The target is a VWFA domain-containing protein from Didymodactylos carnosus, possibly just one domain of it.

Target sequence: MVFDSSARMNATNNNNTATLQIDWPESYALKQAREEKSAYYYEQKISLGTGYVWSQKESYGFGCLSDDCNHMGEAAWASLLPLLKTLVNKHDIKYLNIISDSPVSQYRNKTIMFLVAQFAKQNRVEIKWIYLESGHGKGAADAVRAAIKRAMNEAVSFNPDAPFANAKDLLDKKDRLNIKLCIYATDDIEKVKQMLPKLKSIKGTLELHEISANSDGLLTGKKLSDDSNIAVRINLFR

Starting binder: MSIDRESLEEQIEFSKEQIERLKKRLKKAIKKHKKKGSPETKRKIKRLLIMIYVAKKVLKDLEEQLNS

This is the structural model for those sequences.
């Protein structure tokens, strides 16, 4: 049984559950059509994270854009935080499943684990974060990424070297995904950093396929072993 | 067809808020560029304009869905 398919079904069948599939924020290089002759031309980059949300009320894509290309755990969390707050505060979600690729250090580290536990405690929700093997969990987020990339490429084409400013928009209606677009910046990342206490390094985090935080902020993890329900408490403090 | 009018209106308002955040940052970046211009401050302005374009395109798509 594919775990993300079961989590999607659970979210659509329950009014207080949501499943969020995400990919890792990455720097997207903006093509500069007229500057390839300059050896000193600096490539411009915008950070892009994408994902998809399933819930009983609705399902939609989301994107996160920033001119800050920091992709460490604080930045990844800052990019997700507005969406997470909406789910909990406006849509009354109590059980949140987050699915991402492994072994990306941005999501499987002590910083993310602390922030997940703190969010779960502060909002009295349960969070399960599932790390999929490489090559799994592709899907809905890819369509969102493609649509946003096309829009960014179009924006670059309309600079002074692109005289088709009034040309018809070639992004047609069949690329229309319900997309919630979040913007984050350096100061959003710094606010997350300011929330962090000194954290203990955790050995074996790359072996975890799942972490869970309950509504009291208790953090547990499971390794890729057998199907036994052996959850190990994770201690983030010295 | 996903015509949940309340959900579309929520997404439209959220998109407008994000565009306003970008416009405030653009205004700040322009002031910084005027005080002490550099290739880097110019690049920041261009990046913000690209992000605004994308956000406006998302908003336009949502508004078209609401009116269809």
């Amino acid at each position: 049984m594919v775990f993300d398919s079961s989590a999607r079904m659970n979210a659509t069948n329950n009014n207080n559950t949501a499943t969020l599939q995400i990919d890792w924020p990455e720097s997207y290089a903006l093509k500069q059509a007229r500057e390839e002759k300059s050896a000193y031309y600096y490539e411009q980059k915008i950070s892009l994270g994408t994902g998809y949300v399933w819930s009983q009320k609705e399902s939609y894509g989301f994107g996160c854009l920033s001119d800050d290309c920091n992709h460490m755990g604080e930045a990844a969390w800052a990019s997700l935080l507005p969406l997470l707050k909406t789910l909990v505060n406006k849509h009354d979600i109590k059980y949140l499943n987050i699915i991402s690729d492994s072994p990306v250090s941005q999501y499987r580290n002590k910083t993310i684990m602390f922030l997940v536990a703190q969010f779960a405690k502060q909002n009295r929700v349960e969070i399960k974060w599932i790390y999929l093997e490489s090559g799994h969990g592709k899907g809905a987020a890819d369509a969102v990424r493609a649509a946003i990339k096309r829009a960014m490429n179009e924006a670059v084409s309309f600079n002074p070297d692109a005289p088709f400013a009034n040309a018809k928009d070639l992004l047609d209606k069949k690329d229309r995904l319900n997309i919630k677009l979040c913007i984050y910046a350096t100061d959003d990342i710094e606010k997350v950093k300011q929330m962090l206490p000194k954290l203990k390094s955790i050995k074996g985090t790359l072996e975890l396929h799942e972490i869970s935080a309950n509504s009291d902020g208790l953090l547990t993890g499971k390794k890729l072993s057998d199907d036994s329900n052996i959850a190990v408490r994770i201690n983030l403090f010295r | 067809m996903s015509i949940d009018r309340e959900s579309l209106e929520e997404q439209i308002e959220f998109s407008k808020e994000q565009i306003e955040r970008l416009k405030k940052r653009l205004k700040k970046a322009i002031k910084k560029h005027k005080k002490k211009g550099s290739p880097e401050t110019k690049r920041k302005i261009k990046r913000l304009l690209i992000m605004i374009y994308v956000a406006k395109k998302v908003l336009k798509d949502l508004e078209e869905q609401l009116n269809s």

All structures and binding changes here were predicted by a computational model, not measured.

Introduced into the binder, I50Q gave a predicted affinity far below that of the starting design, the first reference. I50, on the binder's second helix, had rested against the target's L30, I46, M152 and A155. With glutamine there, no reliable complex emerged, plausibly because a polar amide suits such greasy surroundings poorly.

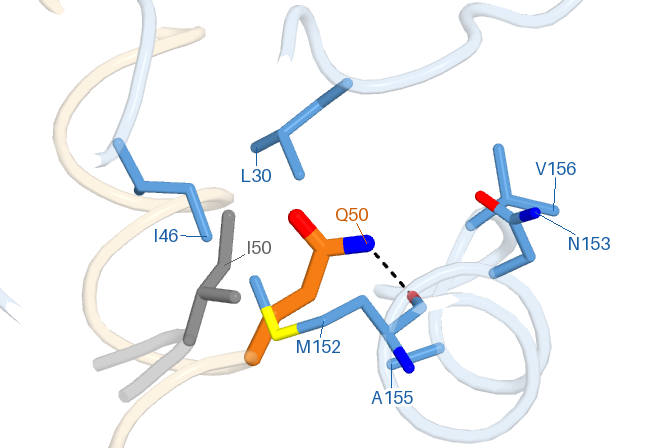
I50Q near the target's L30, I46, M152 and A155, with the old side chain gray, the new one orange and target residues blue. Each close-up shows one of several predicted models, with close polar atoms joined by dashes; some don't hold up in repeat predictions, and the text doesn't count them.

With E10L and Y53F in place, modelled binding was much weaker than for the reference. E10, on the first helix, had hydrogen-bonded to the target's H91, while Y53, on the second, bonded to its E154 and lay against A155 and F158. Neither replacement side chain can hydrogen-bond, which may explain why the mutant could not be placed with confidence, though either edit could be responsible.

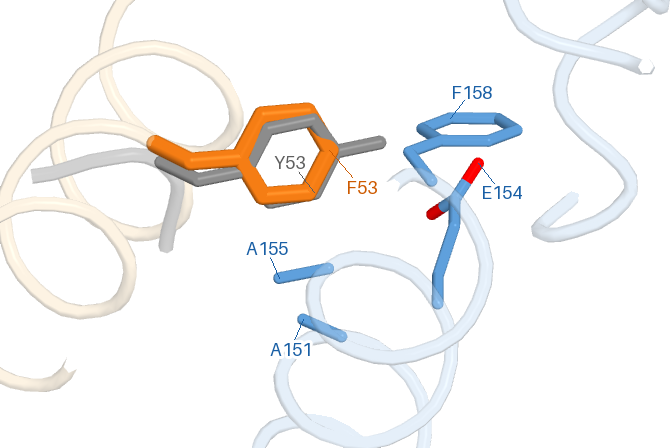
Y53F laid onto the earlier pose, beside the target's E154, A155 and F158.

Together, D4Y, V54F and K57F rendered the binder far less sticky in the prediction. D4, in a loop, had only grazed the target. On the second helix, V54 had nestled against the target's L65, A151 and M152, and K57 had formed a salt bridge with its E154. No convincing pose remained. Crowding at 54 and the lost charge at 57 were both reasonable suspects.

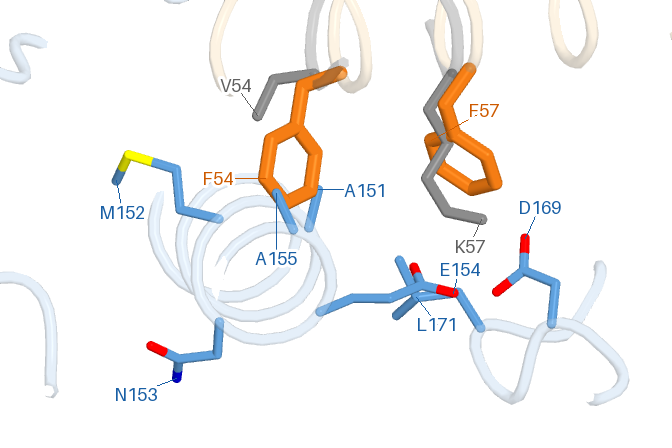
V54F and K57F laid onto the earlier pose, near the target's A151, M152 and E154.

The computed verdict on R43Y with M51H was sharply reduced binding. Both sit on the second helix, where R43 had leaned on the target's Q44 and M51 had reached across its I46, L65, S66, D67 and I183. The model found no dependable arrangement. A rigid, polar histidine may be a poor substitute for flexible methionine, but this pair could not settle that.

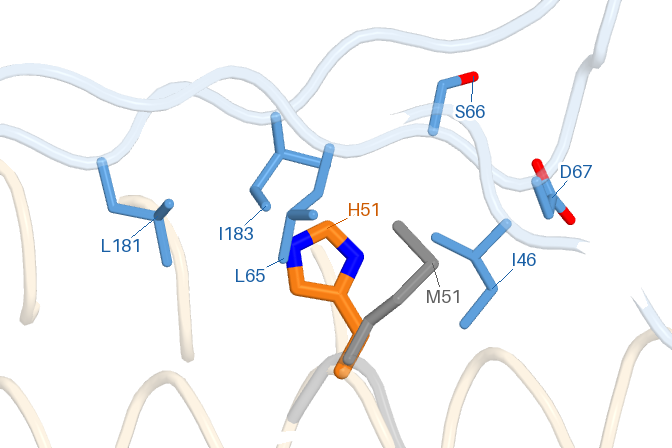
M51H laid onto the earlier pose, among the target's I46, L65, D67 and I183.

With R21Y in place, the binder was predicted to outperform the reference. This first-helix arginine had hydrogen-bonded to the backbone of the target's I183 and formed a salt bridge with its D188. Tyrosine packed against I183 and hydrogen-bonded to D188, although the binder's Q18 stopped packing on I183. Offering both a nonpolar ring and a polar tip probably suited this mixed surface, and the mutant became the reference.

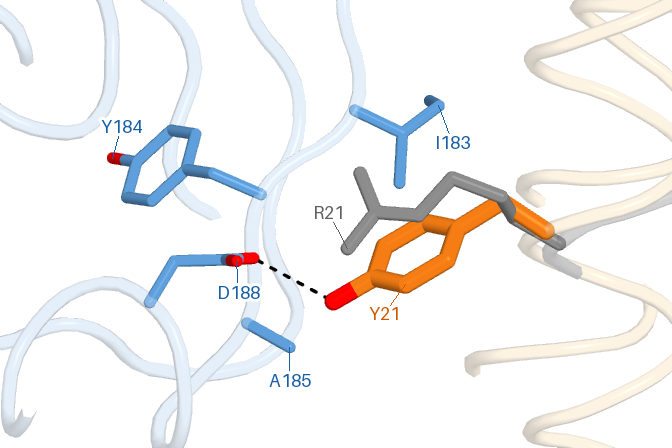
R21Y beside the target's I183, A185 and D188.

Introduced together on the second helix, R47M, I50Q and V58A badly compromised the predicted affinity. M47 kept arginine's contacts with the target's I46 and D67 and added L30 and Q44, while A58 still touched its L181. Q50 bonded to the backbone of the target's M152 but gave up I46 and V156. The binder shifted, losing the hydrogen bonds from its E10 and Y21. I50Q had already been harmful alone, so this said little about the other edits.

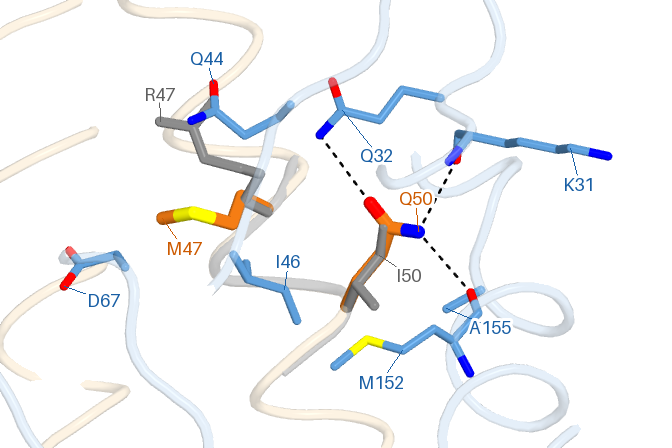
I50Q and R47M near the target's Q44, I46, D67 and M152, with the old binder laid onto the new pose.

With Y53R in place, computed binding was far weaker than for the reference. Tyrosine had hydrogen-bonded to the target's E154 and covered E154, A155 and F158. Arginine might seem a natural partner for that glutamate, but it engaged only A155, through packing and a backbone hydrogen bond. The pose moved, and the binder's I50 lost the target's I46. The ring and its hydroxyl apparently mattered more than a complementary charge.

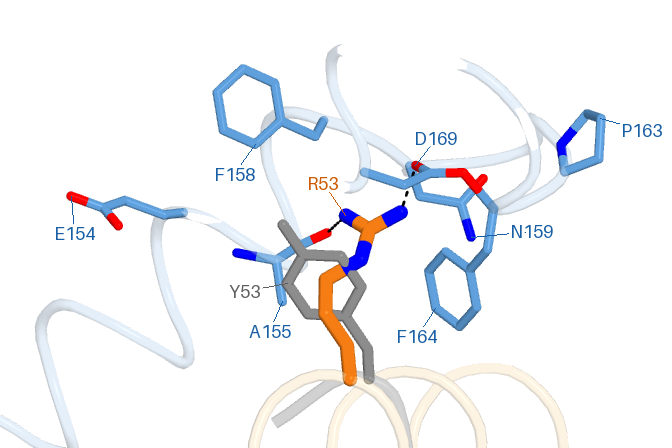
Y53R near the target's E154, A155 and F158.

K57R made the modelled binder stickier toward the target. Lysine had paired with the target's E154 and lain against L170 and L171, whereas arginine hydrogen-bonded to the backbone of its D175 and packed on L177. Nearby, the binder's V58 gained the target's L177 and I179, and its D61 bonded to the L177 backbone. Arginine's longer reach and broad hydrogen-bonding head may have helped seat the helix against this target loop. The reference now carried R21Y and K57R.

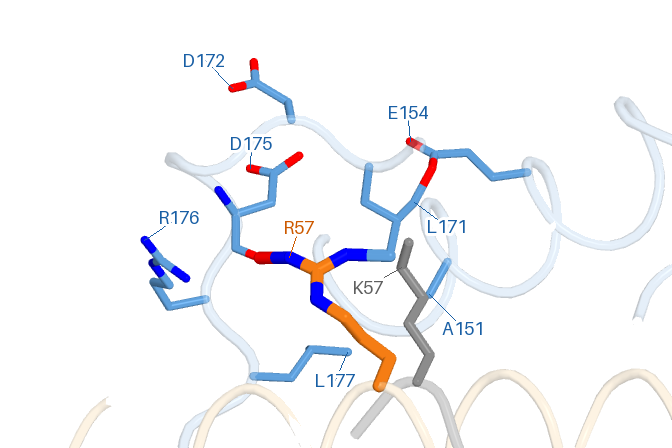
K57R among the target's E154, L171, D175 and L177.

The predicted verdict on K46F was essentially unchanged binding. This second-helix lysine had hydrogen-bonded to the target's Q32 and touched its Q44. Phenylalanine kept Q44 and added L30, Y41 and V156, but lost the bond. The gain and loss may have cancelled, and the edit was not kept.

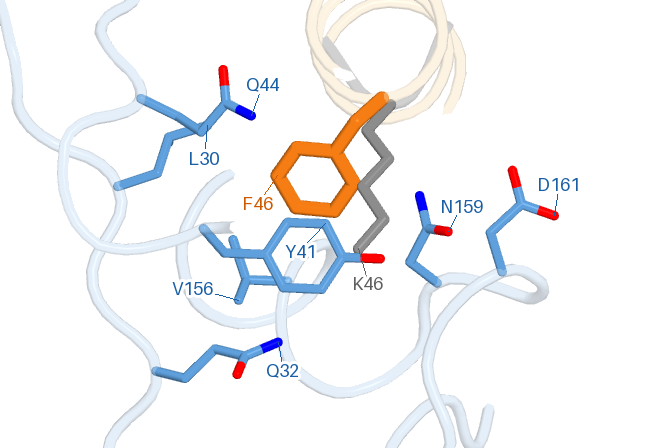
K46F near the target's L30, Q32, Y41, Q44 and V156.

With I50Q tried on the updated reference, the binder was predicted to underperform by a wide margin. Isoleucine had contacted the target's L30, I46, M152, A155 and V156, of which glutamine retained only A155. The pose shifted, and the binder's R47, R57 and L62 also lost packing. This suggested that the hydrophobic side chain at 50 helped position the whole helix.

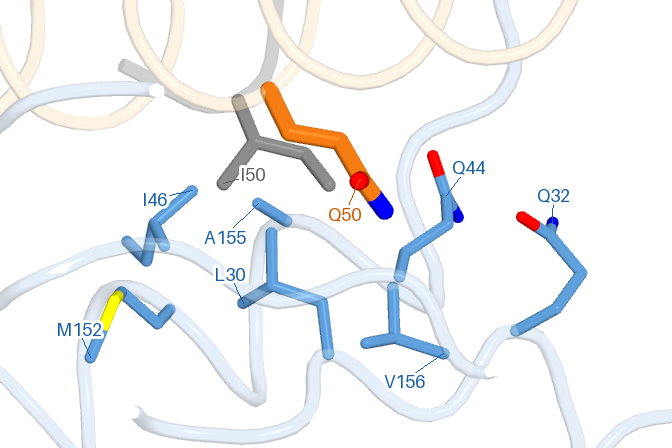
I50Q amid the target's L30, I46, M152, A155 and V156.

Introduced as a pair, M51G and R57V gave a severely compromised affinity in the model. Glycine removed the side chain that had lain across the target's I46, L65, S66 and D67, and glycine also tends to loosen helices. Valine could not supply arginine's hydrogen bond to the target's D175 backbone. No trustworthy pose was found, and either change might have been enough.

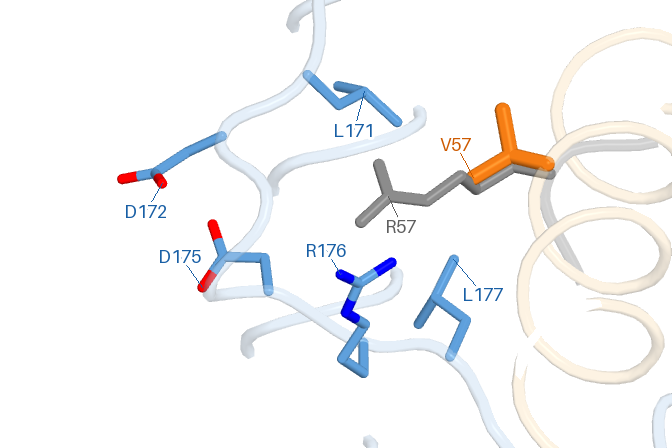
R57V laid onto the earlier pose, near the target's D175 and L177.

With M51Q alone in place, predicted binding was far weaker than for the reference, and the complex could not be modelled reliably. Glutamine is close to methionine in length and flexibility, so polarity was the likely problem beside the target's I46 and L65. That reading also fitted the histidine and glycine mutants, since neither offered a long, nonpolar side chain.

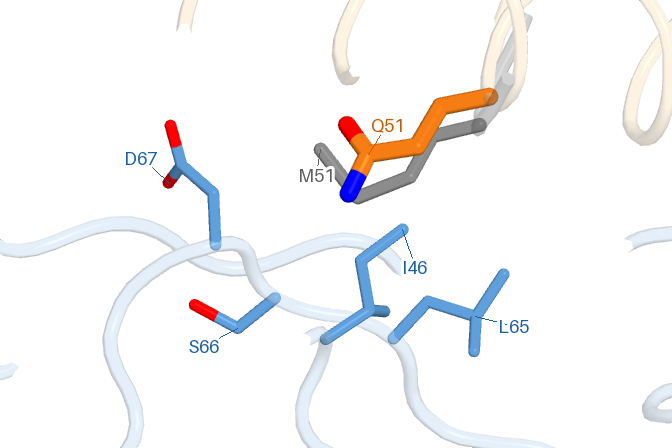
M51Q laid onto the earlier pose, beside the target's I46, L65, S66 and D67.

S2D and E6D left the binder much less sticky by the model's reckoning. S2, in the opening loop, had shared a backbone hydrogen bond with the target's S59, while E6, on the first helix, had only brushed the target. Neither aspartate held a lasting contact. Farther away, the binder's R57 and L62 lost the target's L177 and N178, while its Y53 gained F164. These modest changes did not explain so large a drop.

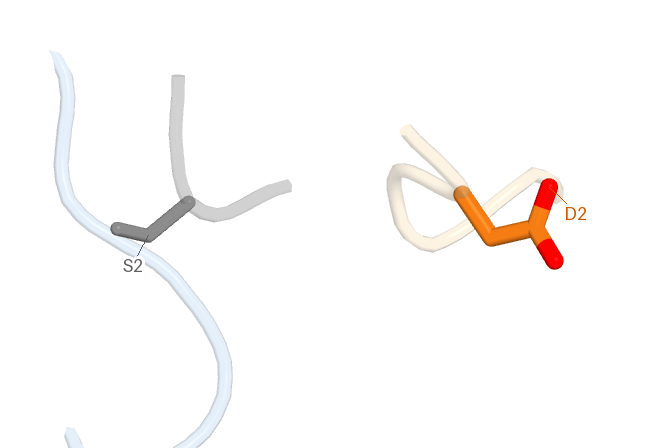
S2D, with the old binder laid onto the new pose and no target residue close enough to draw.

The modelled verdict on S7F, F14W and R43N was improved binding. On the first helix, F7 traded serine's hydrogen bond to the target's E58 for packing against E58 and Y60. W14 preserved phenylalanine's contacts with the target's P82, K180 and C182, and added a hydrogen bond to the L181 backbone, which an indole NH can donate. On the second helix, N43 kept touching the target's Q44 and also bonded to it. No edit could be credited individually, and all three entered the reference.

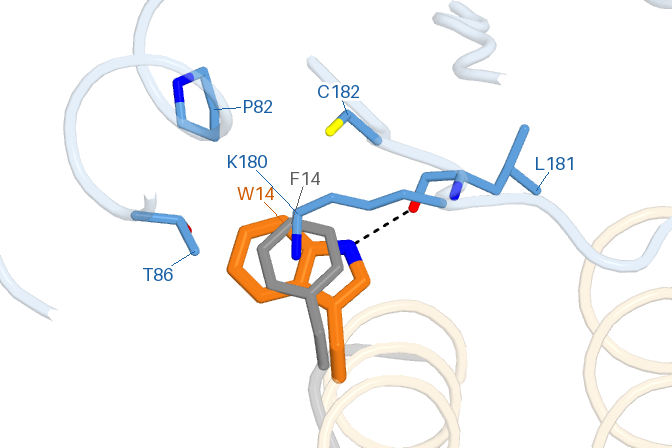
F14W beside the target's P82, K180, L181 and C182.

With D61S and L62W in place, late in the second helix, the binder outperformed the reference in the prediction. S61 gave up aspartate's salt bridge with the target's R176, but kept the bond to its L177 backbone and added packing and a hydrogen bond with N178. W62 retained leucine's contact with the target's N178, then both packed on I179 and bonded to its backbone. The binder's Q11 and R57 lost some packing, but a closer fit to this loop apparently outweighed the losses. Both edits were carried forward, their separate contributions unknown.

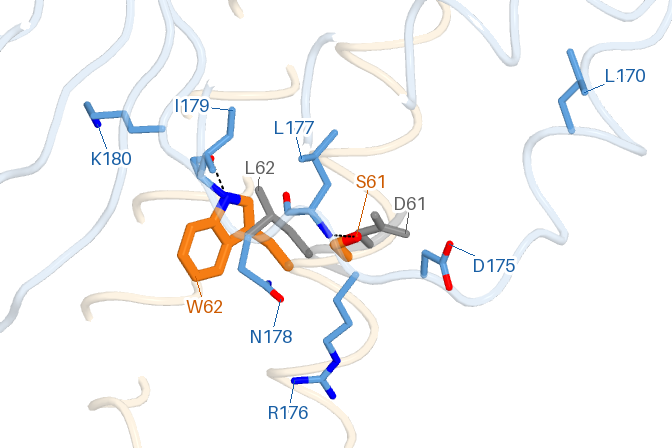
D61S and L62W along the target's R176, L177, N178 and I179.

Introduced into the first helix, Q11I and Q18V roughly conserved the predicted affinity. I11 replaced a hydrogen bond to the target's K180 with packing, and V18 still touched its I183 but lost the backbone bond. Elsewhere, the binder's E10 gained a salt bridge with the target's K57, while its Y21 lost the bond to D188. These exchanges seemed to balance, so the reference stood.

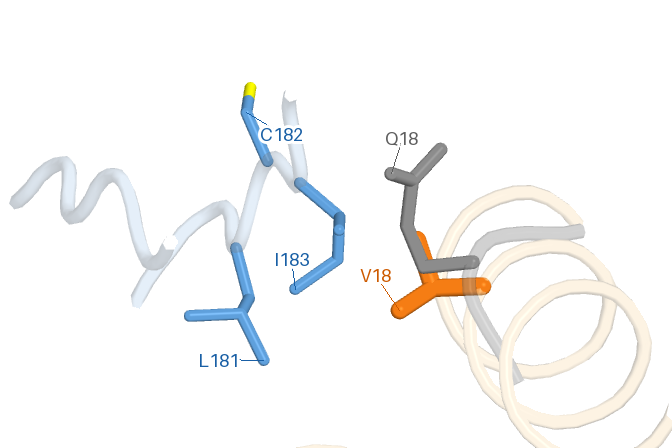
Q18V beside the target's L181, C182 and I183.

The best design therefore carried S7F, F14W, R21Y, R43N, K57R, D61S and L62W. Its predicted binding was far better than the starting binder's, with a confidently modelled interface.

Final binder: MSIDREFLEEQIEWSKEQIEYLKKRLKKAIKKHKKKGSPETKNKIKRLLIMIYVAKRVLKSWEEQLNS

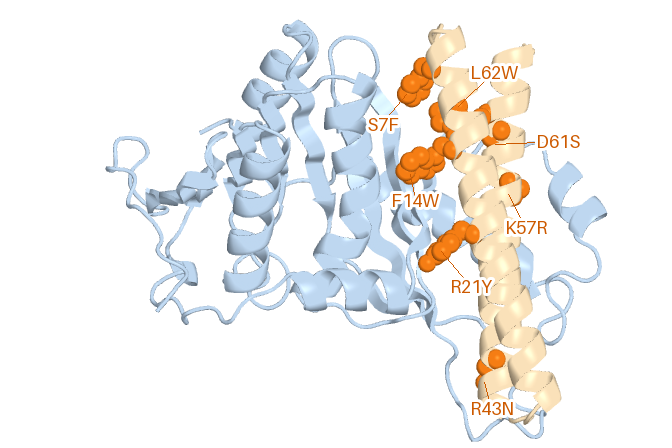
The whole final complex, with the target pale blue, the binder pale orange and side chains that differ from the start as orange spheres.

For this target, the predictions favor a hydrophobic center on the binder's second helix, with I50 and M51 covering the target's L30, I46, L65 and M152, and V54 alongside. Beside that center, they favor tyrosine over arginine at binder position 53, facing the target's E154 and A155, and arginine over lysine at 57, reaching its D175 backbone.

Farther out, they favor aromatics that both pack and hydrogen-bond: binder Y21 at the target's I183 and D188 and, with evidence only from combined edits, W14 at its L181 and W62 at its I179. Binder F7, N43 and S61 likewise came as parts of favorable groups.

The clearest things to avoid are polar side chains at binder positions 50 and 51, with paired aspartates at 2 and 6 a less understood risk. Simply adding hydrophobicity at 46, or at 11 and 18, brought no predicted gain where it cost hydrogen bonds.